# Fitting an antibody to a charged and greasy protein surface

A surface that mixes long, positively charged side chains with exposed hydrophobic ones poses a chemical problem. A binder has to bury the greasy parts while finding partners for any polar groups it takes away from water. The target here, a transcriptional regulator from Pseudomonadota, presented such a site to an antibody Fv.

Target sequence: MSQLNSIDKGLEVFDNLPESAFVRLPVVMGLFSCSAPTVWRRVAEEVIPRPKKLSGITLWNVGELRKTLSSLEG

Starting antibody: VH: QVQLQETGGGLVQPGASMKLSCKASGFTSDDTISYWVRQRPGQGLEWVAWIYLFDGLTDYNDKVKGRATITRDTSSNTAYLQMSSLTSEDTAVYYCARQEGTKEYWGQGTTVTVSS VL: DIVLTQTPLTLPVSPGQRATISCRASQSVESFGFNELQWYQQKPGQPPKLLVYWASKLASGVPARFSGSGSGTDFTLTIHPVEPEDFATYFCQQTKTSPLTFGGGTKLEIK

Modelled complex:
Amino acid sequence: MSQLNSIDKGLEVFDNLPESAFVRLPVVMGLFSCSAPTVWRRVAEEVIPRPKKLSGITLWNVGELRKTLSSLEG
Amino acid sequence: QVQLQETGGGLVQPGASMKLSCKASGFTSDDTISYWVRQRPGQGLEWVAWIYLFDGLTDYNDKVKGRATITRDTSSNTAYLQMSSLTSEDTAVYYCARQEGTKEYWGQGTTVTVSS
Amino acid sequence: DIVLTQTPLTLPVSPGQRATISCRASQSVESFGFNELQWYQQKPGQPPKLLVYWASKLASGVPARFSGSGSGTDFTLTIHPVEPEDFATYFCQQTKTSPLTFGGGTKLEIK
Repeated sequence: MSQLNSIDKGLEVFDNLPESAFVRLPVVMGLFSCSAPTVWRRVAEEVIPRPKKLSGITLWNVGELRKTLSSLEG
Repeated sequence: QVQLQETGGGLVQPGASMKLSCKASGFTSDDTISYWVRQRPGQGLEWVAWIYLFDGLTDYNDKVKGRATITRDTSSNTAYLQMSSLTSEDTAVYYCARQEGTKEYWGQGTTVTVSS
Repeated sequence: DIVLTQTPLTLPVSPGQRATISCRASQSVESFGFNELQWYQQKPGQPPKLLVYWASKLASGVPARFSGSGSGTDFTLTIHPVEPEDFATYFCQQTKTSPLTFGGGTKLEIK
């Protein structure tokens, strides 16, 4: 499987999640087509929403991510 | 005051392993990426690996994948880079760096010399 | 891998003049309107220092005589006026795609 197919499958899983669900950093990297250092720059500049931290895991809300993607894509 | 200090460099024989440490102080957030970047004598910069310190997610340069492990100890605020099967191509100054948002902090580097 | 090619390799300038350094990427480093390209300064015996992120944003504490520009694949770091403390080697870096790659460097030398 190519890396492109893996990214597409990650995005397909995301589209099926409920708005209340959470995802981890690798999904966020795929959604915004960037590396982890870039995700954290965008969080610091309030381009990507701040995550929650639960039991040693950093998590982003799906609904907030969808709203952000819609506003960036126009 | 933010400070980073690398330790663990020195002279090693080909085929040996090394473990570098990067101890940090003065950071106010655990939302940081810890990096290792190396520089071979007279040459440019090469990214080695990063670790997200809060939950331990990692990524590696393919040139070191299979030989390198980046880890952290949150209680001592220290990141580690372990590499095995060293060759003369691994001779370099190894820098640790940390990214906190849009800010970056770098240590002074530790030199690893792999003698032939 | 995204290859970053810097030109020139060596740039002789006099203090007070303008220095212009180029970085060309083998693939676009743009993602959602942001160019994931950084510039670093490195003096002998010292670690790199971040100057610019997102192609054009100055890092904290960096003097206004530094500026970055460009998009997609073609990027420029400009220093005007060049000061004596600016003689150093400059690297571009991309953070869009792993592996995180650096350009080969441009040495700014006193003319």

Antibody residues carry the prefix H: or L: for the heavy or light chain, numbered sequentially along each, and residues without a prefix belong to the target. All structures and binding effects described here were computed, and experiments would be needed to confirm them.

In the starting model, the heavy chain covered Pro37 and Trp40 and reached across to Arg24, Lys53 and Thr58. The light chain lay along Ser35, Thr38, Arg41 and Arg42. Each variant was compared with the parent sequence, meaning the best design up to that point.

## The central helix and its flanks

L:Gln38Glu, in CDR-L1, was predicted to be neutral. The glutamine had only grazed Arg41, whereas the glutamate formed a salt bridge with it. The cost of stripping water from a new charge may have cancelled the attraction, and the mutation was not kept.

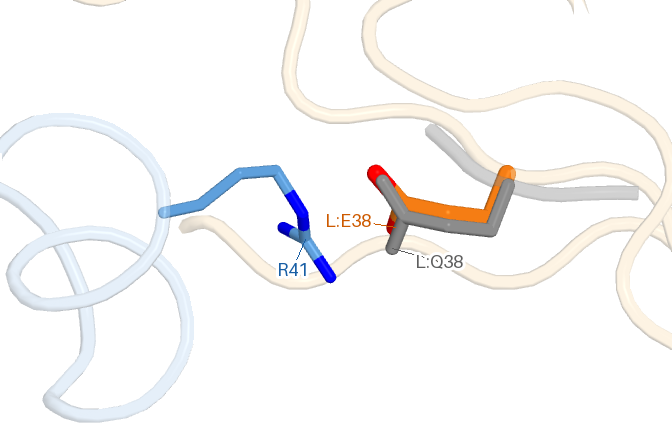
L:Gln38Glu beside Arg41, with the old side chain in gray, the new one in orange and the target in blue. In every panel, a dashed line is a polar contact in that particular model; the text follows the consensus of the predictions, so the two can differ.

With H:Trp50Phe/H:Leu57Thr in CDR-H2, the modelled interaction got weaker. Phenylalanine kept the tryptophan's contact with Ala36 and added Pro37, but the shorter, more polar threonine lost the leucine's hold on Leu25. A backbone hydrogen bond between L:Thr95 and Ser35 also disappeared. Either loss could have mattered, and the parent sequence stood.

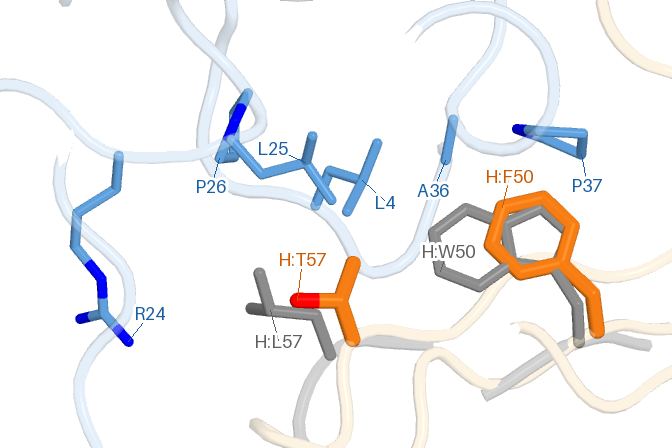
H:Trp50Phe/H:Leu57Thr with Arg24, Leu25, Pro26, Ala36 and Pro37.

H:Thr102Val/L:Glu36Asp was predicted to be beneficial and became the parent sequence. In CDR-H3, valine rested against Arg41 and Glu45 as threonine had, and its methyl group may suit their carbon stems better than a hydroxyl. In CDR-L1, the shorter aspartate gave up a hydrogen bond to Thr38 but still touched it and kept the salt bridge to Arg42. H:Gln99 also gained a hydrogen bond to Arg41. The gain could not be assigned to either mutation alone.

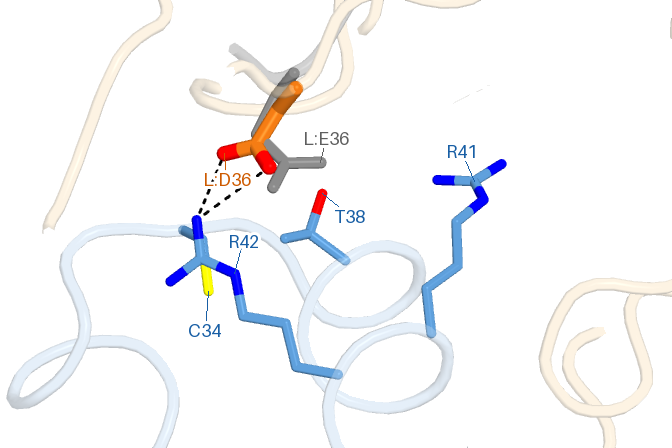
L:Glu36Asp among Cys34, Thr38, Arg41 and Arg42.

## The edges of the site and the Trp40 patch

H:Asp30Ser/L:Lys96Leu weakened the modelled interaction and was set aside. In CDR-H1, the uncharged serine could not replace the aspartate's salt bridge to Lys53. In CDR-L3, leucine preserved the backbone hydrogen bond to Ser35 and added contact with Cys34, although neighboring L:Thr95 lost its backbone-to-backbone bond with Ser35. The hydrogen bond from H:Gln99 to Arg41 went too.

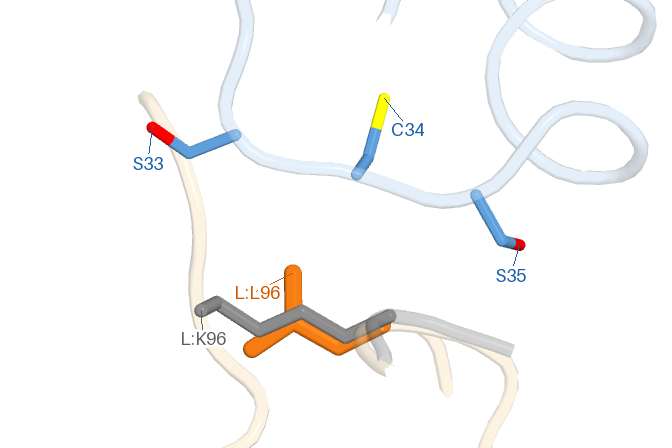
L:Lys96Leu next to Ser33, Cys34 and Ser35.

H:Ile33Pro/L:Phe32Tyr was predicted to be deleterious. In CDR-L1, tyrosine kept the ring's contacts with Phe32, Leu69, Leu72 and Glu73 and added a hydrogen bond to the backbone of Leu31. In CDR-H1, proline still met Trp40, but H:Asp31 no longer did, and both H:Gln99 and H:Val102 lost interactions with Arg41. Proline restricts the backbone and may have shifted its loop, though the pairing left that uncertain.

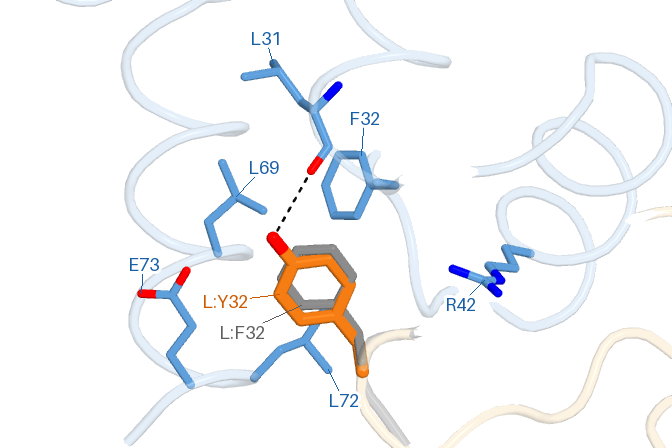
L:Phe32Tyr with Leu31, Phe32, Leu69, Leu72 and Glu73.

On its own, L:Lys96Leu also made the modelled interaction weaker. Leucine again retained the Ser35 backbone bond and touched Cys34, so the contacts did not explain the decline. The result did show that the earlier setback need not have come solely from H:Asp30Ser.

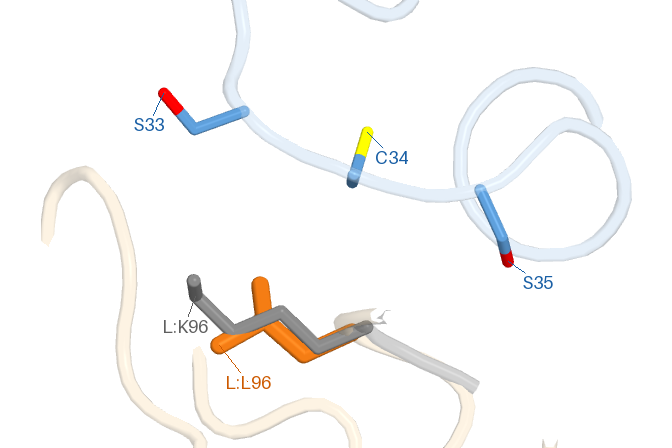
L:Lys96Leu alongside Ser33, Cys34 and Ser35.

For H:Ile33Leu/H:Gly101Arg, the prediction was deleterious. Leucine extended the isoleucine's contact with Trp40 to Ala36 and Pro37, and in CDR-H3 arginine leaned on Ala44, which glycine had scarcely reached. However, H:Trp50 lost Pro37, H:Tyr52 lost Leu25, and H:Gln99 lost its hydrogen bond to Arg41. Crowding, or a new positive charge near Arg41, may have outweighed the added contacts. The parent sequence was retained.

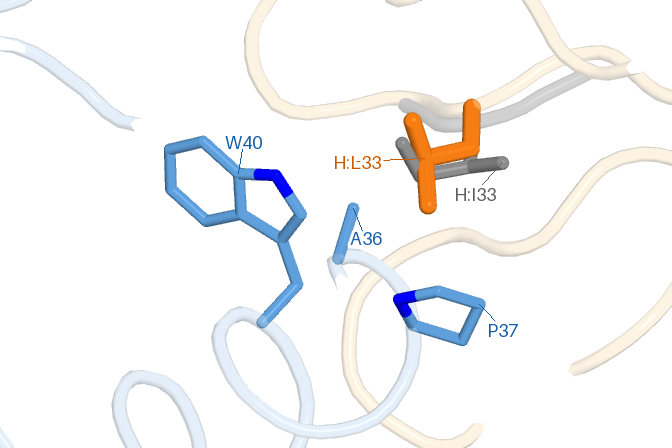
H:Ile33Leu against Ala36, Pro37 and Trp40.

## Arg24, Thr58 and the Ser35 loop

The modelled interaction got stronger with H:Asp55Glu/H:Leu57Tyr, and both CDR-H2 mutations were carried forward. Glutamate maintained the aspartate's salt bridge to Arg24, while its longer chain also lay against Ile57 and Thr58. Tyrosine covered Leu25 and Pro26 as leucine had, and added a hydrogen bond to Arg24. Each residue thus kept an old job and took on another, a plausible reason for their joint gain.

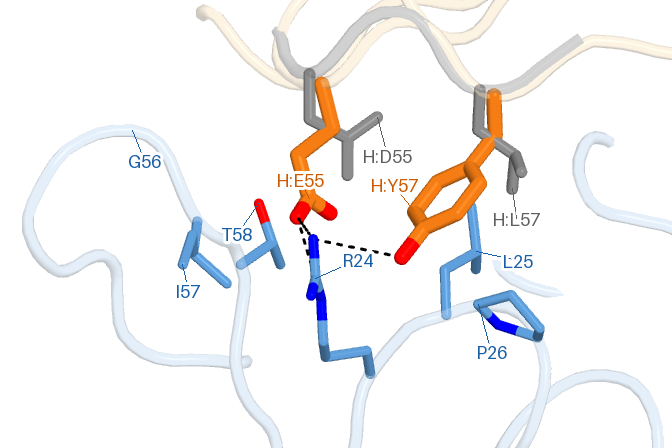
H:Asp55Glu/H:Leu57Tyr with Arg24, Leu25, Pro26, Ile57 and Thr58.

H:Tyr57Met/L:Thr95Asn was predicted to be deleterious relative to this new parent sequence. Methionine held Leu25 and Pro26 and reached Met29, but gave up the hydrogen bond to Arg24. In CDR-L3, asparagine kept the backbone bonds to Ser35 while losing the threonine's bonds to Thr38 and Arg41. L:Asp36 also exchanged its Arg42 salt bridge for a hydrogen bond to Thr38. A new salt bridge from L:Lys57 to Glu45 apparently did not compensate.

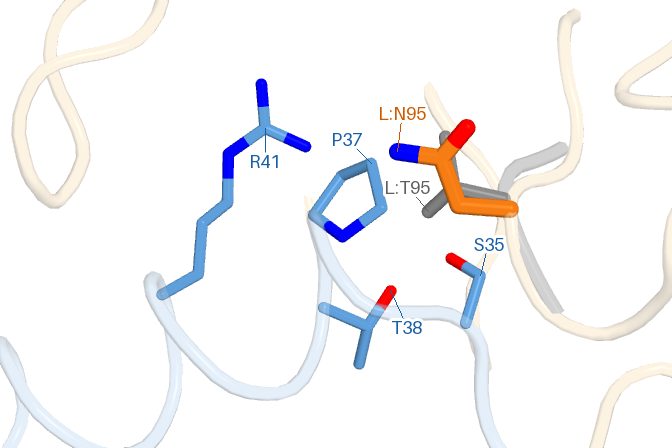
L:Thr95Asn near Ser35, Pro37, Thr38 and Arg41.

H:Tyr52Leu/L:Leu100Ile made the modelled interaction much weaker. In CDR-H2, the tyrosine had contacted Leu25, Trp40 and Thr58 and formed a hydrogen bond with Thr58, whereas leucine kept only Leu25. In CDR-L3, isoleucine settled against Pro37, which its predecessor had just brushed. Losing the tyrosine seemed the likelier cause, although the mutations were not separated.

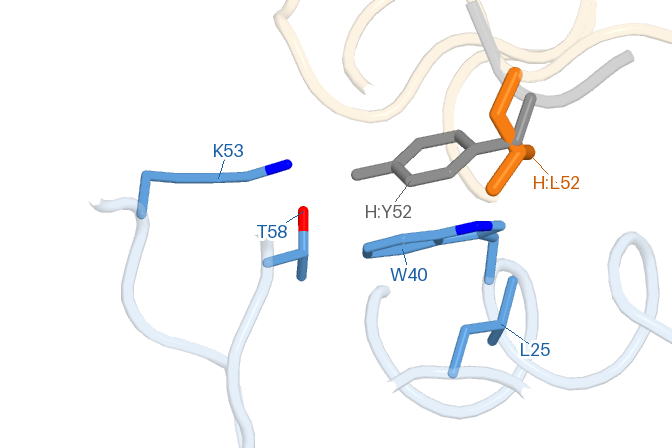
H:Tyr52Leu among Leu25, Trp40, Lys53 and Thr58.

The single mutation H:Tyr52Trp was predicted to be deleterious. Tryptophan preserved contact with Leu25, Trp40 and Thr58 but not the hydrogen bond to Thr58, which H:Glu55 picked up instead. Nearby, H:Asp31 lost its salt bridge to Lys53 and H:Phe54 lost Ile57. Aromatic character alone thus seemed insufficient, and the larger ring may have displaced its neighbors.

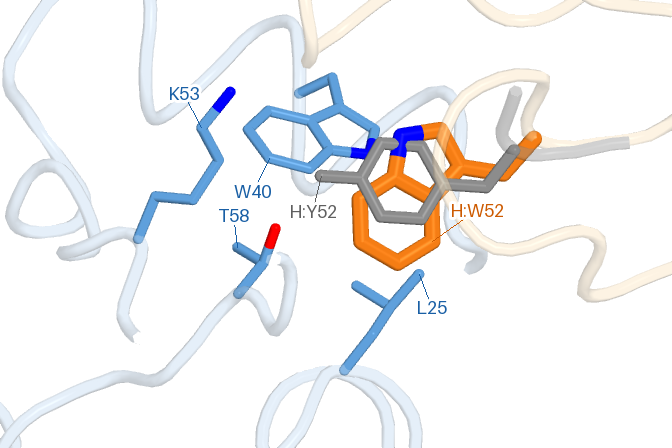
H:Tyr52Trp with Leu25, Trp40, Lys53 and Thr58.

A large weakening of the modelled interaction followed H:Tyr52Phe/H:Glu55Asp. Phenylalanine, which lacks the tyrosine's hydroxyl, retained only Trp40. Aspartate still paired with Arg24 but no longer reached Ile57 or Thr58. Both positions had let go of the strand bearing Thr58, which probably contributed to the size of the loss.

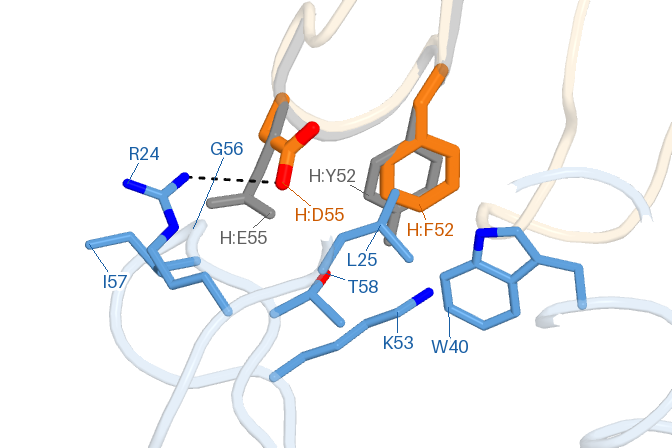
H:Tyr52Phe/H:Glu55Asp facing Arg24, Leu25, Trp40, Ile57 and Thr58.

H:Asp30Gly/H:Tyr52Lys was predicted to be strongly deleterious. Glycine removed a salt bridge to Lys53, and lysine kept only the Trp40 contact. H:Glu55 gained a hydrogen bond to Thr58, but both it and H:Tyr57 lost their polar links to Arg24. Removing an acid and adding a base was probably a poor match for this positively charged region. None of the replacements for H:Tyr52 was kept.

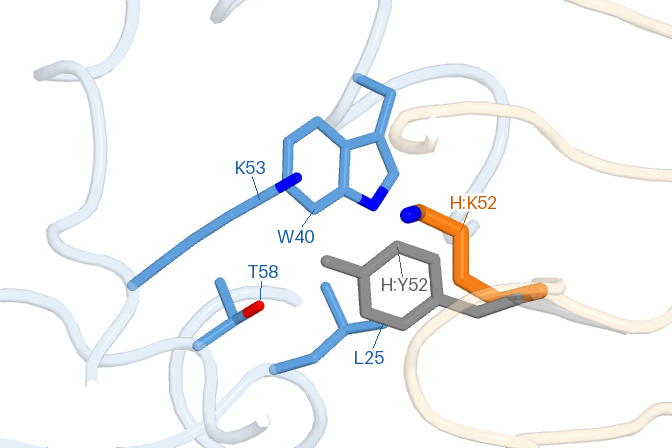
H:Tyr52Lys beside Leu25, Trp40, Lys53 and Thr58.

## Around Arg42 and the adjoining loops

H:Glu55Asp/L:Asp36Glu, which restored two starting residues, left the modelled interaction far weaker. The light-chain glutamate looked well placed, forming salt bridges to Arg41 and Arg42 and a hydrogen bond to Thr38. The heavy-chain aspartate, however, lost Arg24 and barely reached the target, and H:Tyr57 lost its bond to Arg24 too. With H:Tyr57 present, the longer acid may have been the better fit at H:55, though this pair could not prove it.

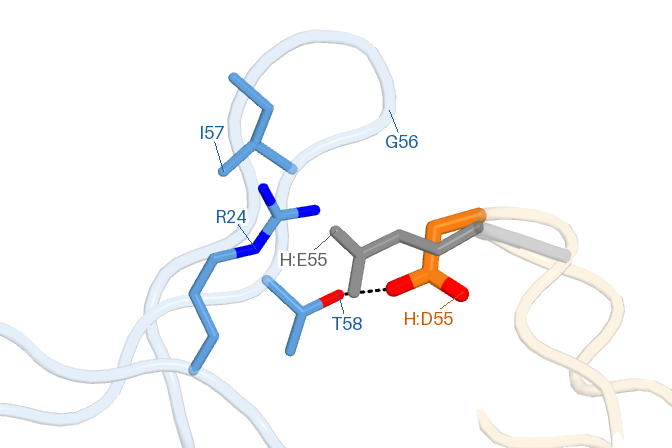
H:Glu55Asp with Arg24, Gly56, Ile57 and Thr58.

L:Lys96Leu, now in the parent sequence containing H:Glu55 and H:Tyr57, was predicted to be neutral and was not adopted. As before, it kept the Ser35 backbone bond and added Cys34. Elsewhere, H:Tyr57 touched Gln3, while H:Gln99 and L:Gln38 slipped off Arg41. The extra hydrophobic contact had brought no predicted benefit in either background.

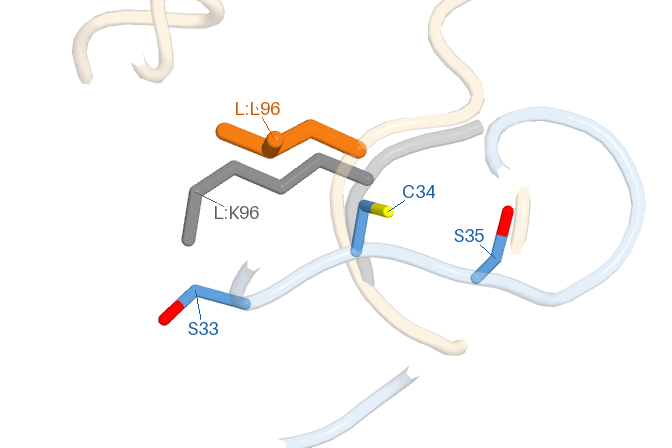
L:Lys96Leu by Ser33, Cys34 and Ser35.

L:Asp36Lys was predicted to be severely deleterious. The aspartate had sat against Thr38 and formed a salt bridge with Arg42. The variant could not be placed reliably on the target, so its contacts were unknown. Repulsion between lysine and the nearby arginines was a reasonable inference, and the aspartate stayed.

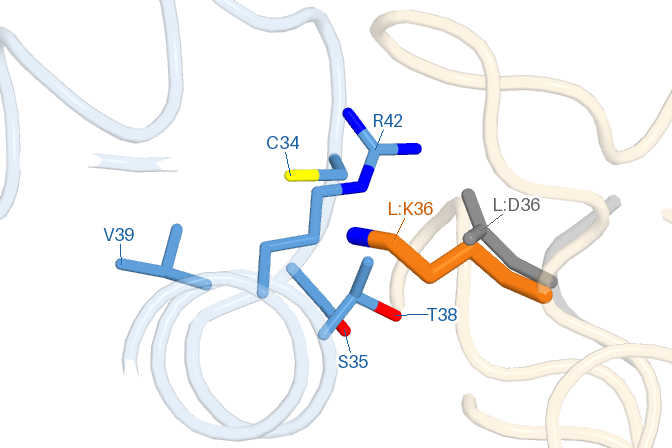
L:Asp36Lys, laid onto the parent sequence's pose, with Cys34, Ser35, Thr38, Val39 and Arg42.

## Hydrophobic contacts at Leu72 and Pro37

L:Phe32Ile/L:Phe34Tyr left the modelled interaction essentially unchanged. Isoleucine kept Phe32 and Leu72, lost Leu69 and gained Arg42, while tyrosine kept Val47 and lost Arg42. These CDR-L1 positions seemed able to share out their contacts differently at little cost, but the parent sequence was not replaced.

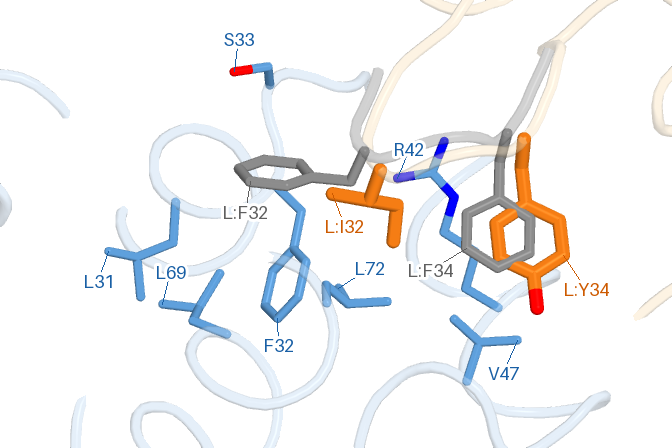
L:Phe32Ile/L:Phe34Tyr with Phe32, Arg42, Val47, Leu69 and Leu72.

H:Trp50Ile strengthened the modelled interaction and was kept. Tryptophan had touched Met29, Ala36 and Pro37, whereas isoleucine touched only Pro37. H:Tyr57 took over Met29 and Ala36, though it lost its hydrogen bond to Arg24, and H:Tyr52 lost Leu25. The smaller residue may have let the tyrosine settle onto the hydrophobic surface. That reading would fit the earlier H:Trp50Phe variant, which had only a threonine at H:57 to fill any space.

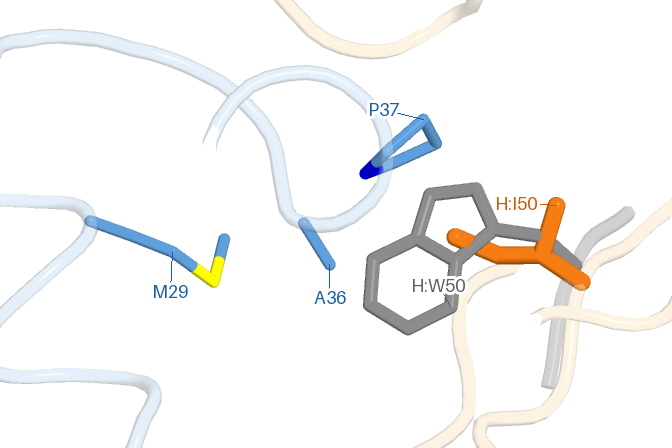
H:Trp50Ile next to Met29, Ala36 and Pro37.

## What the target wants from a binder

The best design overall carried H:Trp50Ile/H:Asp55Glu/H:Leu57Tyr/H:Thr102Val/L:Glu36Asp. Its interface was modelled with confidence, and its predicted interaction was far stronger than that of the starting antibody.

Final antibody: VH: QVQLQETGGGLVQPGASMKLSCKASGFTSDDTISYWVRQRPGQGLEWVAIIYLFEGYTDYNDKVKGRATITRDTSSNTAYLQMSSLTSEDTAVYYCARQEGVKEYWGQGTTVTVSS VL: DIVLTQTPLTLPVSPGQRATISCRASQSVESFGFNDLQWYQQKPGQPPKLLVYWASKLASGVPARFSGSGSGTDFTLTIHPVEPEDFATYFCQQTKTSPLTFGGGTKLEIK

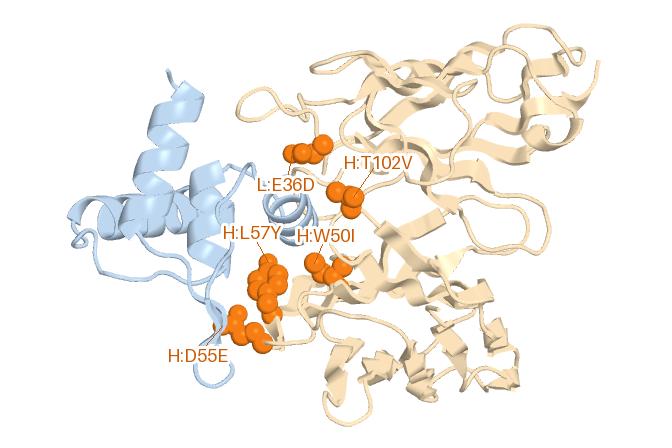
The whole final complex, with the target in pale blue, the antibody in pale orange and the side chains that differ from the start as orange spheres.

The predictions favored acids facing the target's basic residues: aspartate at L:36 for Arg42, glutamate at H:55 for Arg24, and aspartates at H:30 and H:31 for Lys53. H:Glu104 paired with Arg41 in the final model, but adding an acid at L:38 had brought no gain.

They also favored tyrosine at H:52, with its ring against Trp40 and its hydroxyl at Thr58. A compact hydrophobic residue at H:50 suited Pro37 when a tyrosine at H:57 could cover Leu25, Pro26, Met29 and Ala36. H:Ile33 by Trp40, H:Val102 by Arg41 and the hydrogen bonds of L:Thr95 to Ser35, Thr38 and Arg41 supported the center, although these positions were only changed in pairs. L:32 and L:34 appeared more forgiving, provided they stayed largely hydrophobic.

The predictions argued against placing positive charge near the arginines, replacing H:Tyr52, or shortening H:Glu55 beside H:Tyr57. They also discouraged judging a mutation by its own new contacts, since these often came at the expense of a neighbor's.